The target was a dynein light chain from Petrosaviidae. Its site was a mostly helical surface with a patch of aromatic and methionine side chains, bordered by loops and charged residues. The binder was a nanobody of 117 residues. All structures were computed, as was every verdict on whether a mutation helped, hurt or left binding unchanged; nothing was measured.

Target sequence: MGTKGSQRLAVDGQRRRRSVSGTTIGAKQAAALLHVKVIAAEMAEFMQVHAFRSARRACAQQGDRFSTKQVASEIKKEFDKTYGPTWHCIVGTSFGSFVTHSRGCFLYFTMDNILIMLFMTRSHELLTS

Starting nanobody: QVQLQESGGGLVQAGGSLRLSCAASGSSFRINPAGWYRQAPGKQRELVAVIIGDSTDYADSVKGRFTISRDNAKNTVYLQMDSLRPEDTAVYYCNAVNRRDPGRQYWGQGTQVTVSS

Folding the sequences together gives this model.
Amino acid sequence: MGTKGSQRLAVDGQRRRRSVSGTTIGAKQAAALLHVKVIAAEMAEFMQVHAFRSARRACAQQGDRFSTKQVASEIKKEFDKTYGPTWHCIVGTSFGSFVTHSRGCFLYFTMDNILIMLFMTRSHELLTS
Amino acid sequence: QVQLQESGGGLVQAGGSLRLSCAASGSSFRINPAGWYRQAPGKQRELVAVIIGDSTDYADSVKGRFTISRDNAKNTVYLQMDSLRPEDTAVYYCNAVNRRDPGRQYWGQGTQVTVSS
Repeated sequence: MGTKGSQRLAVDGQRRRRSVSGTTIGAKQAAALLHVKVIAAEMAEFMQVHAFRSARRACAQQGDRFSTKQVASEIKKEFDKTYGPTWHCIVGTSFGSFVTHSRGCFLYFTMDNILIMLFMTRSHELLTS
Repeated sequence: QVQLQESGGGLVQAGGSLRLSCAASGSSFRINPAGWYRQAPGKQRELVAVIIGDSTDYADSVKGRFTISRDNAKNTVYLQMDSLRPEDTAVYYCNAVNRRDPGRQYWGQGTQVTVSS
């Protein structure tokens, strides 16, 4: 379920059409509104929207000193609270990554000029106990 | 096995109301979070309303007319649809994830809503 499409705003001498401001709940619409580009997703659509909004909120809480660690912490905490442990979040402007994640629990996107990777892992010992 | 069953669809005149229900079976599964989607003929499925904990949100096209809610005792999520319009005609689907395994999505079979003018 997860081939992401390329998103771009084509401004070709015309005003935007029905891209009206306002609240949108779908993942494509929320991404466009919040200036999100999805790099990779294996996650339910409403969870993706939840992640985009959580990221925007976490970024908006930053003052003059922007902290990618604080943004990552807030997103991870929100997802642990809502969907159970254990979520991980990486936020930065440039990083390599190679992770293993639970099926259906991975999202990698940009917001403004930062990269955000959000994913869940589960302990095998908990599954076997 | 977890199953989601929608009900409450039907034919209604414009301006009327319907209440959709999505009941989860499979005794230890709790609907949380959940969303309602709709798909009109020839269109892509769109998310209409979502409930995450106590927080709710709606597509602009239905704000003020639709209300999503949850009854934890009945393990059921509802979509109250008021002031229905012909453009609300679609198959409505319930979608939920399990808090303990949120990578596993559950979908209902869908319920038809037809709004005549």

Numbering runs sequentially along each chain and follows no antibody scheme. In the starting model, the binder's Pro33 (CDR1), Val50 (CDR2) and Val97 (CDR3) gathered around target Phe46, while its Pro102 lay against target Met47, Tyr83 and Met120. Binder Asp57 and Asp101 formed salt bridges with target Arg53 and Arg122, respectively. Each trial mutated the baseline, the best nanobody up to that point, and was compared with it.

Trial 1 changed Ala59 to Ser in CDR2 and Val97 to Lys in CDR3, and scored far below the baseline. Ala59 had only grazed target Ile25, but Val97 had been nestled against target Phe46, Met47 and Tyr83. The mutant could not be placed reliably, so its contacts were unknown. Burying a charge in that greasy patch was the likelier problem.

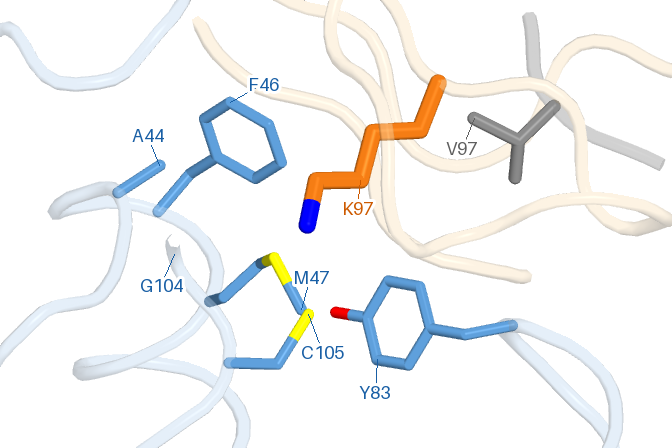
Val97 to Lys, with the old side chain in gray, the new one in orange and target residues, including Phe46, Met47 and Tyr83, in blue. In every panel, a dashed line is a polar contact in that particular model; a bond that most other predictions lack is treated as absent in the text.

Trial 2 paired Pro33 to Ala in CDR1 with Val97 to Ile, and scored above the baseline. Both positions kept target Phe46 and gave up Tyr83, and Ile97 still met target Met47, though binder Pro102 no longer did. Binder Asn32 gained a hydrogen bond to the backbone of target Thr82. Isoleucine may have filled the hydrophobic patch better, or losing proline may have let CDR1 settle. Both mutations were carried forward.

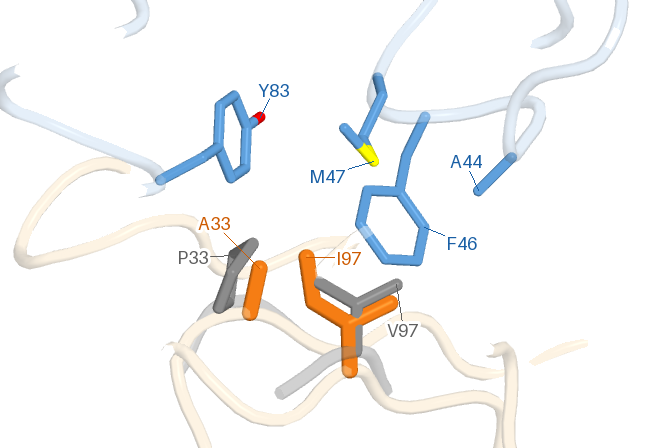
Val97 to Ile and Pro33 to Ala, with target Phe46, Met47 and Tyr83.

In trial 3, Val50 to Phe, Asp57 to Gln and Pro102 to Ala together scored far below the baseline. The pose moved, with Phe50 reaching target Ile25 and Val49 as well as Phe46. Neutral Gln57 lost the salt bridge to target Arg53, and Ala102 kept target Tyr83 but let go of Met120. The broader reach of the new ring apparently could not offset these losses, and its bulk may have caused the shift.

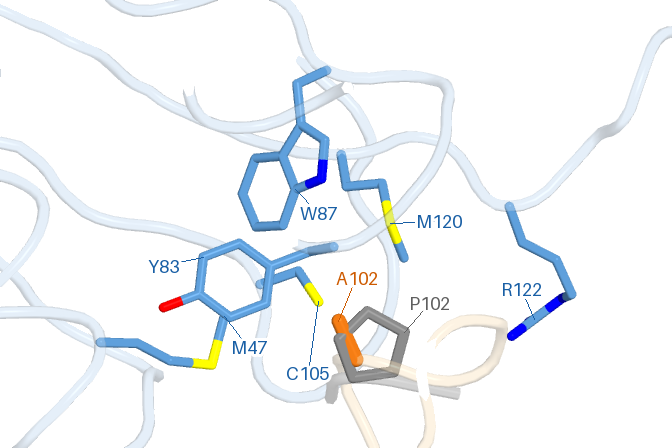
Pro102 to Ala, with target Met47, Tyr83 and Met120.

Trial 4 combined Asn32 to His and Gly35 to Leu in CDR1 with Ile52 to Val in CDR2. It scored below the baseline. His32 preserved the hydrogen bond to target Thr82 and Leu35 pressed on target Phe46, but the nanobody shifted, and position 52 traded target Phe46 and His50 for Val20 and Thr82. New contacts with the target's Val20 to Thr24 loop came at the expense of others, including the bond from binder Tyr37 to target Glu45. Leucine in a space sized for glycine may have pushed the binder aside.

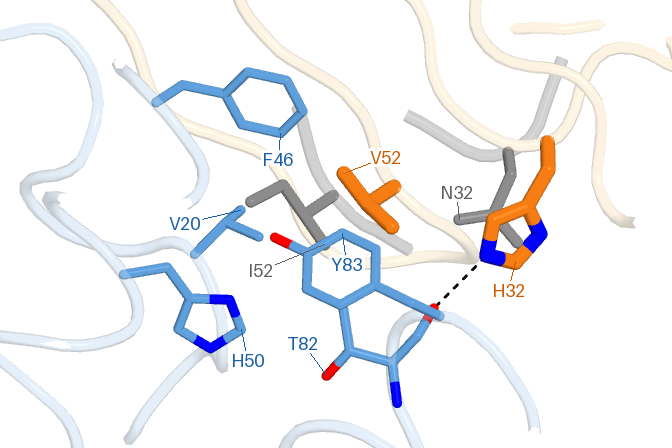
Ile52 to Val and Asn32 to His, with target Val20, Phe46, His50 and Thr82.

Ala33 to Met and Gly103 to Asp, in trial 5, scored far below the baseline. Ala33 had rested on target Phe46, while Gly103 in CDR3 had skimmed the target loop of Arg103, Gly104 and Cys105. No trustworthy pose emerged. Both mutations added bulk close to the target, so crowding at either was plausible.

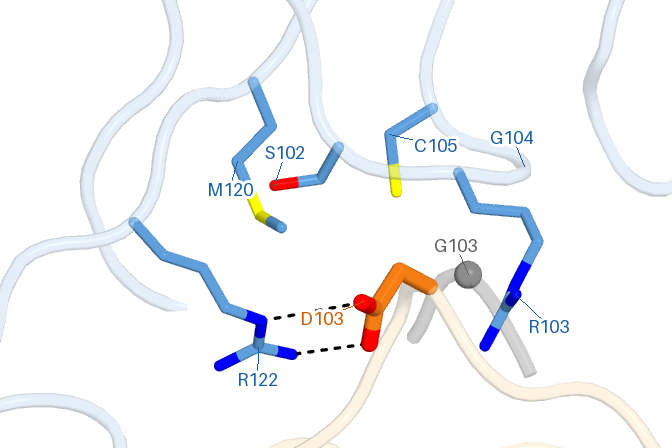
Gly103 to Asp, with target Arg103, Gly104 and Cys105.

Trial 6 introduced Ile52 to Pro and Gly103 to Ala, and the result scored far below the baseline. Pro52 retained target His50 but lost Phe46. Ala103 leaned on target Arg103, and binder Pro102 picked up target Cys105. Since both mutations restrict the backbone, strain in CDR2 or CDR3 may have outweighed the added packing.

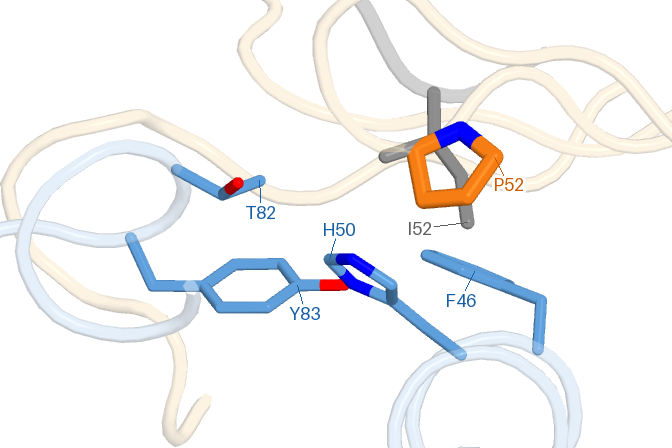
Ile52 to Pro, with target Phe46 and His50.

Trial 7 made two CDR3 mutations, Arg100 to Thr and Gln105 to Asn, and scored below the baseline. Arg100 had only brushed target Arg122, and Thr100 found no lasting partner. Gln105 had lain against target Ala44, which asparagine, one carbon shorter, scarcely reached. That lost reach was the more evident cost.

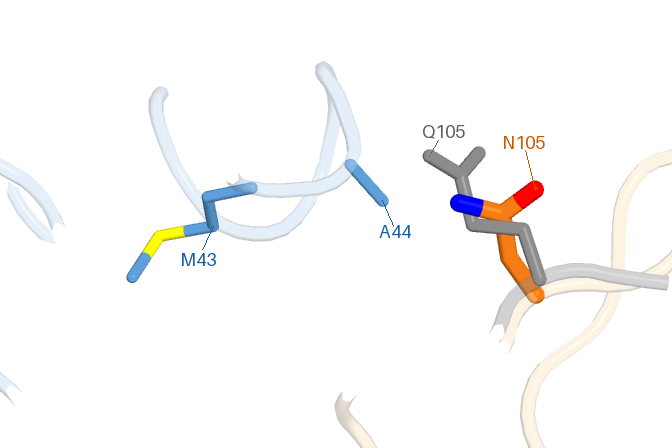
Gln105 to Asn, with target Met43 and Ala44.

With Ile97 to Leu and Gly103 to Tyr, trial 8 scored far below the baseline. Leu97 met target Phe46 and Met47 just as isoleucine had. Tyr103 settled against target Ser102, and framework residue Leu47 of the binder gained target Glu45. These contacts did not explain the drop, though another replacement of the glycine raised suspicion about the shape of CDR3.

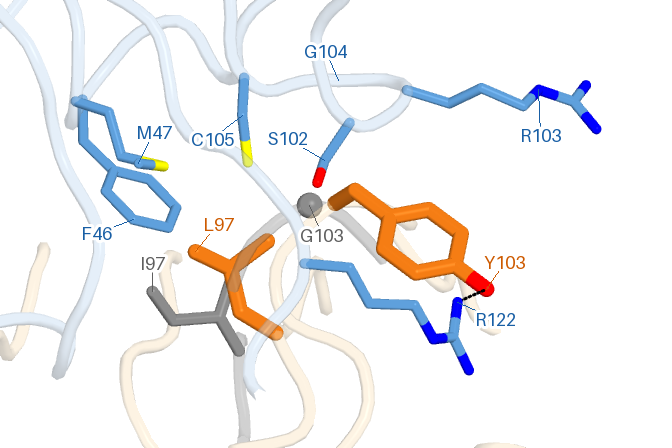
Gly103 to Tyr and Ile97 to Leu, with target Phe46, Met47 and Ser102.

Trial 9 enlarged two CDR2 residues, Val50 to Ile and Ala59 to Phe, and scored below the baseline. Ile50 added target Val49 to its contact with Phe46, but binder Ile52 came away from Phe46. Phe59 reached target Gln29, whereas alanine had sat lightly by Thr23 and Ile25. The extra bulk seemed to redistribute the packing without improving it.

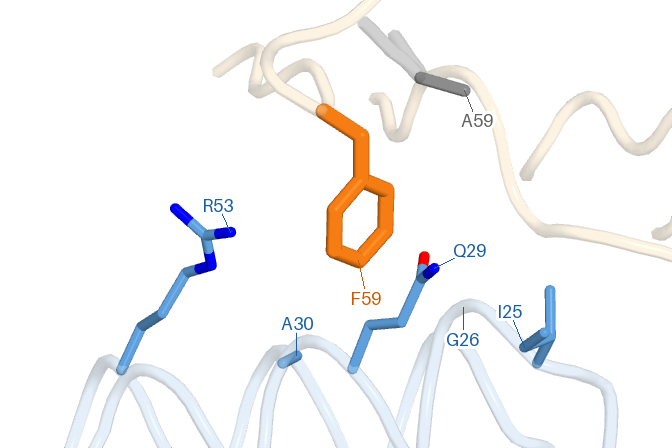
Ala59 to Phe, with target Ile25 and Gln29.

In trial 10, Asn98 to Ser and Arg104 to Val scored above the baseline, and both were kept. Neither CDR3 position held a steady contact with the target before or after, so the contacts offered no explanation. Removing a positive charge near target Arg103 may have helped, as may a change in the loop's preferred shape.

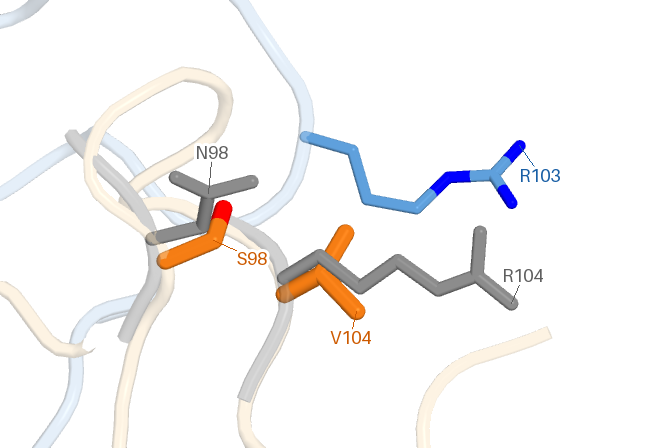
Arg104 to Val and Asn98 to Ser, with target Arg103.

Trial 11 brought together Ser28 to Asn, Asn32 to Phe and Arg100 to Ser, and scored above the baseline. Position 28 in CDR1 stayed clear of the target. Phe32 exchanged the hydrogen bond to target Thr82 for packing against Thr82 and Tyr83. Ser100 lacked the backbone hydrogen bond that arginine had made to target Arg122 in this baseline, and binder Ile52 left target His50. An aromatic ring beside Tyr83 was an appealing explanation, although shedding another positive charge could also have mattered. All three mutations joined the baseline.

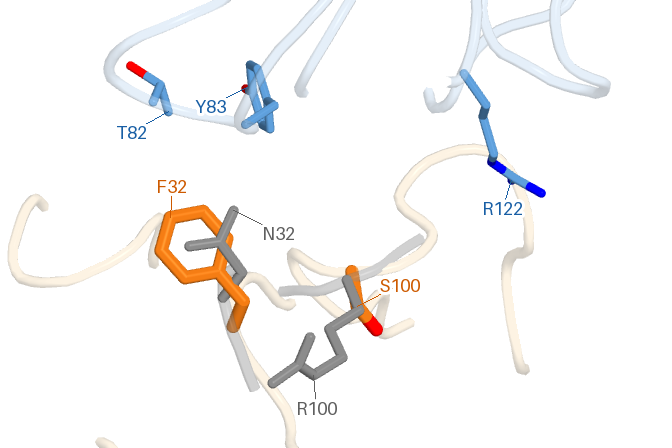
Asn32 to Phe and Arg100 to Ser, with target Thr82, Tyr83 and Arg122.

Trial 12, with Tyr58 to Ser, Asp101 to Glu and Gly103 to Phe, scored far below the baseline. Position 58 in CDR2 remained marginal to target Ile25, and Glu101 lost what had become a faint touch on target Arg122. Phe103 spread over target Met47, Tyr83, Cys105 and Met120. However, binder Pro102 lost Met47 and Tyr83, and binder Ile97 lost Tyr83, contacts they both held in this baseline. The ring appeared to displace residues that already fitted well.

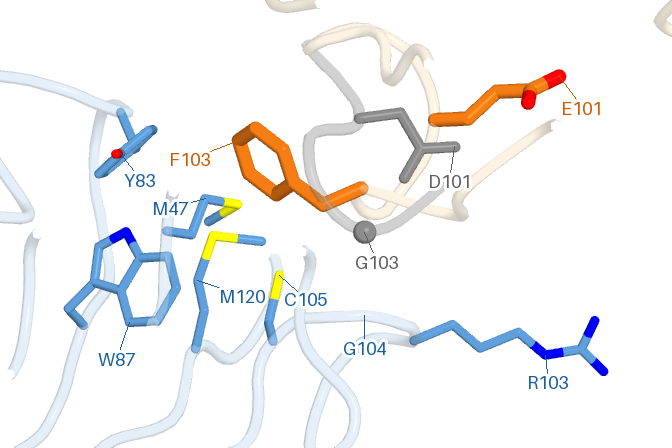
Gly103 to Phe and Asp101 to Glu, with target Met47, Tyr83, Cys105 and Met120.

Asp57 to Val and Ala59 to Met made up trial 13, which scored below the baseline. Valine could not pair with target Arg53 and also lost the aspartate's packing on target Ile25. Met59 kept Ile25 but not Thr23. The pose shifted, bringing binder Leu47 onto target Phe46. The salt bridge may have been helping to hold the nanobody in register.

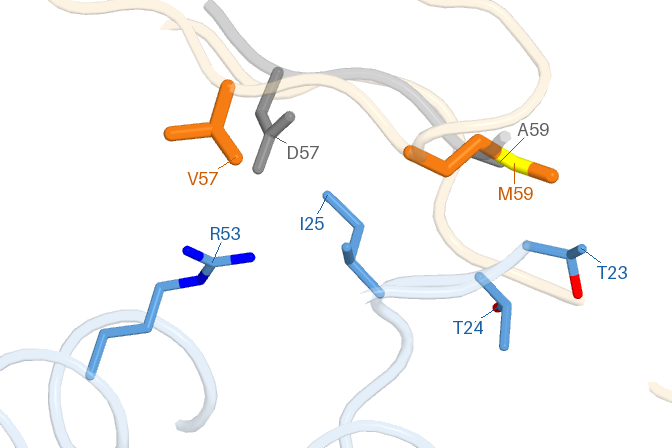
Ala59 to Met and Asp57 to Val, with target Thr23, Ile25 and Arg53.

Trial 14 changed Asp57 to Ala and Val104 to Ser, and scored below the baseline. Ala57 hardly reached target Ile25 or Arg53, and Ser104 gave up a glancing contact with target Arg103. Binder Leu47 and Ile52 gained target Phe46 and His50, respectively, without making up the difference. With so little lost at position 104, the missing salt bridge was the more likely cause.

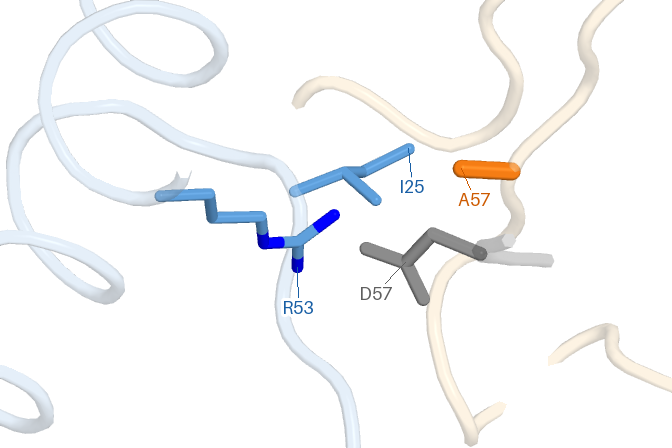
Asp57 to Ala, with target Ile25 and Arg53.

For trial 15, the mutations were Tyr58 to Phe, Ala59 to Lys and Gly103 to Phe, and the design scored far below the baseline. Phe58 was as peripheral as the tyrosine, while Lys59 lost alanine's snug fit against target Thr23 and Ile25, although binder Val50 gained Ile25. Phe103 lodged against target Cys105 and Met120. Binder Ile97 and Pro102 again parted from target Tyr83, and Pro102 from Met120 too, supporting the idea that a ring here competed with its neighbors.

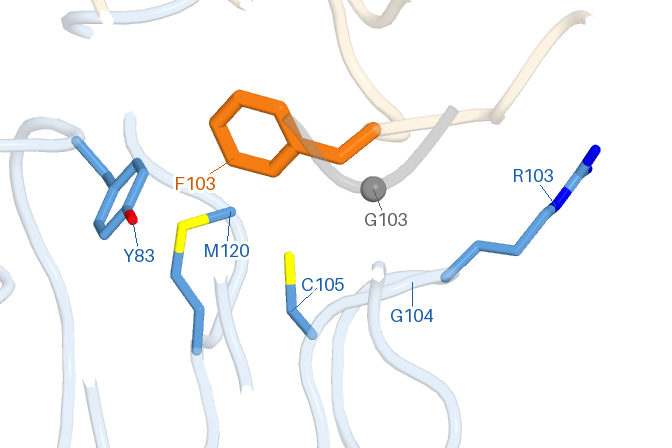
Gly103 to Phe, with target Tyr83, Cys105 and Met120.

Trial 16 tested Phe32 to Leu with Ile97 to Thr, and scored far below the baseline. Leu32 kept target Tyr83 but not Thr82. The smaller, polar Thr97 held only target Phe46, losing Met47 and Tyr83. Binder Arg99 also lost its packing on Tyr83 and its hydrogen bonds to the backbone of target Lys81 and Thr82. Thinning the hydrophobic cluster seemed to loosen the polar contacts beside it.

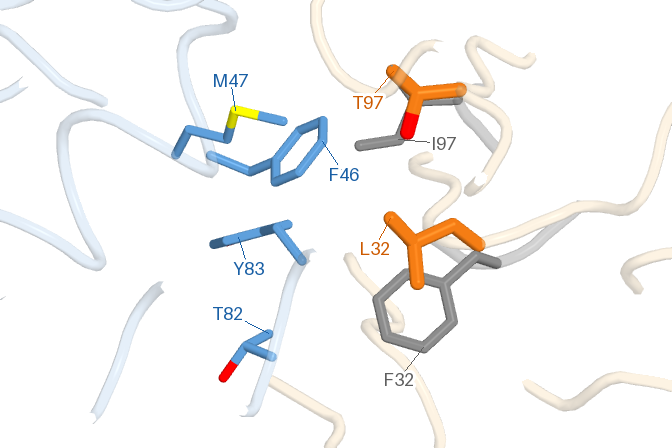
Ile97 to Thr and Phe32 to Leu, with target Phe46, Met47, Thr82 and Tyr83.

The best design overall came from trial 11. It scored far above the start, had a confidently predicted interface, and carried Ser28 to Asn, Asn32 to Phe, Pro33 to Ala, Val97 to Ile, Asn98 to Ser, Arg100 to Ser and Arg104 to Val.

Final nanobody: QVQLQESGGGLVQAGGSLRLSCAASGSNFRIFAAGWYRQAPGKQRELVAVIIGDSTDYADSVKGRFTISRDNAKNTVYLQMDSLRPEDTAVYYCNAISRSDPGVQYWGQGTQVTVSS

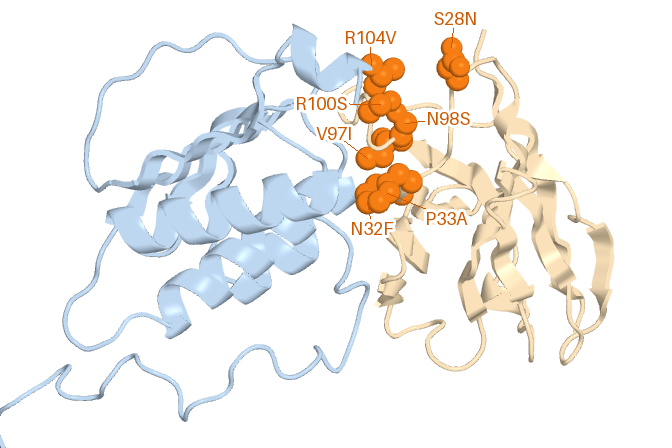
The final complex, with the target in pale blue, the binder in pale orange and side chains that differ from the start as orange spheres.

No mutation was tested alone, so the preferences at single positions remain inferences. The predictions favored close hydrophobic cover of target Phe46, Met47 and Tyr83. On the binder, that meant a branched, nonpolar Ile97, an aromatic Phe32, a small Ala33, and Val50, Ile52 and Pro102, the last also reaching target Met120. Around this core they favored an acidic Asp57 opposite target Arg53, a small Ala59 beside target Thr23 and Ile25, and a side chain as long as Gln105 at target Ala44. Binder Arg99 and Tyr37, never varied, supplied hydrogen bonds to the target's Lys81 and Thr82 backbone and to its Glu45, respectively.

The predictions disfavored designs with a charged or polar residue at binder position 97, no acid at 57, or added bulk at 33, 35, 50 or 59. Every design that replaced binder Gly103 scored far below its baseline, even when the new side chain made contacts of its own. Added contacts were generally a poor trade when they disturbed the existing packing on target Phe46 and Tyr83.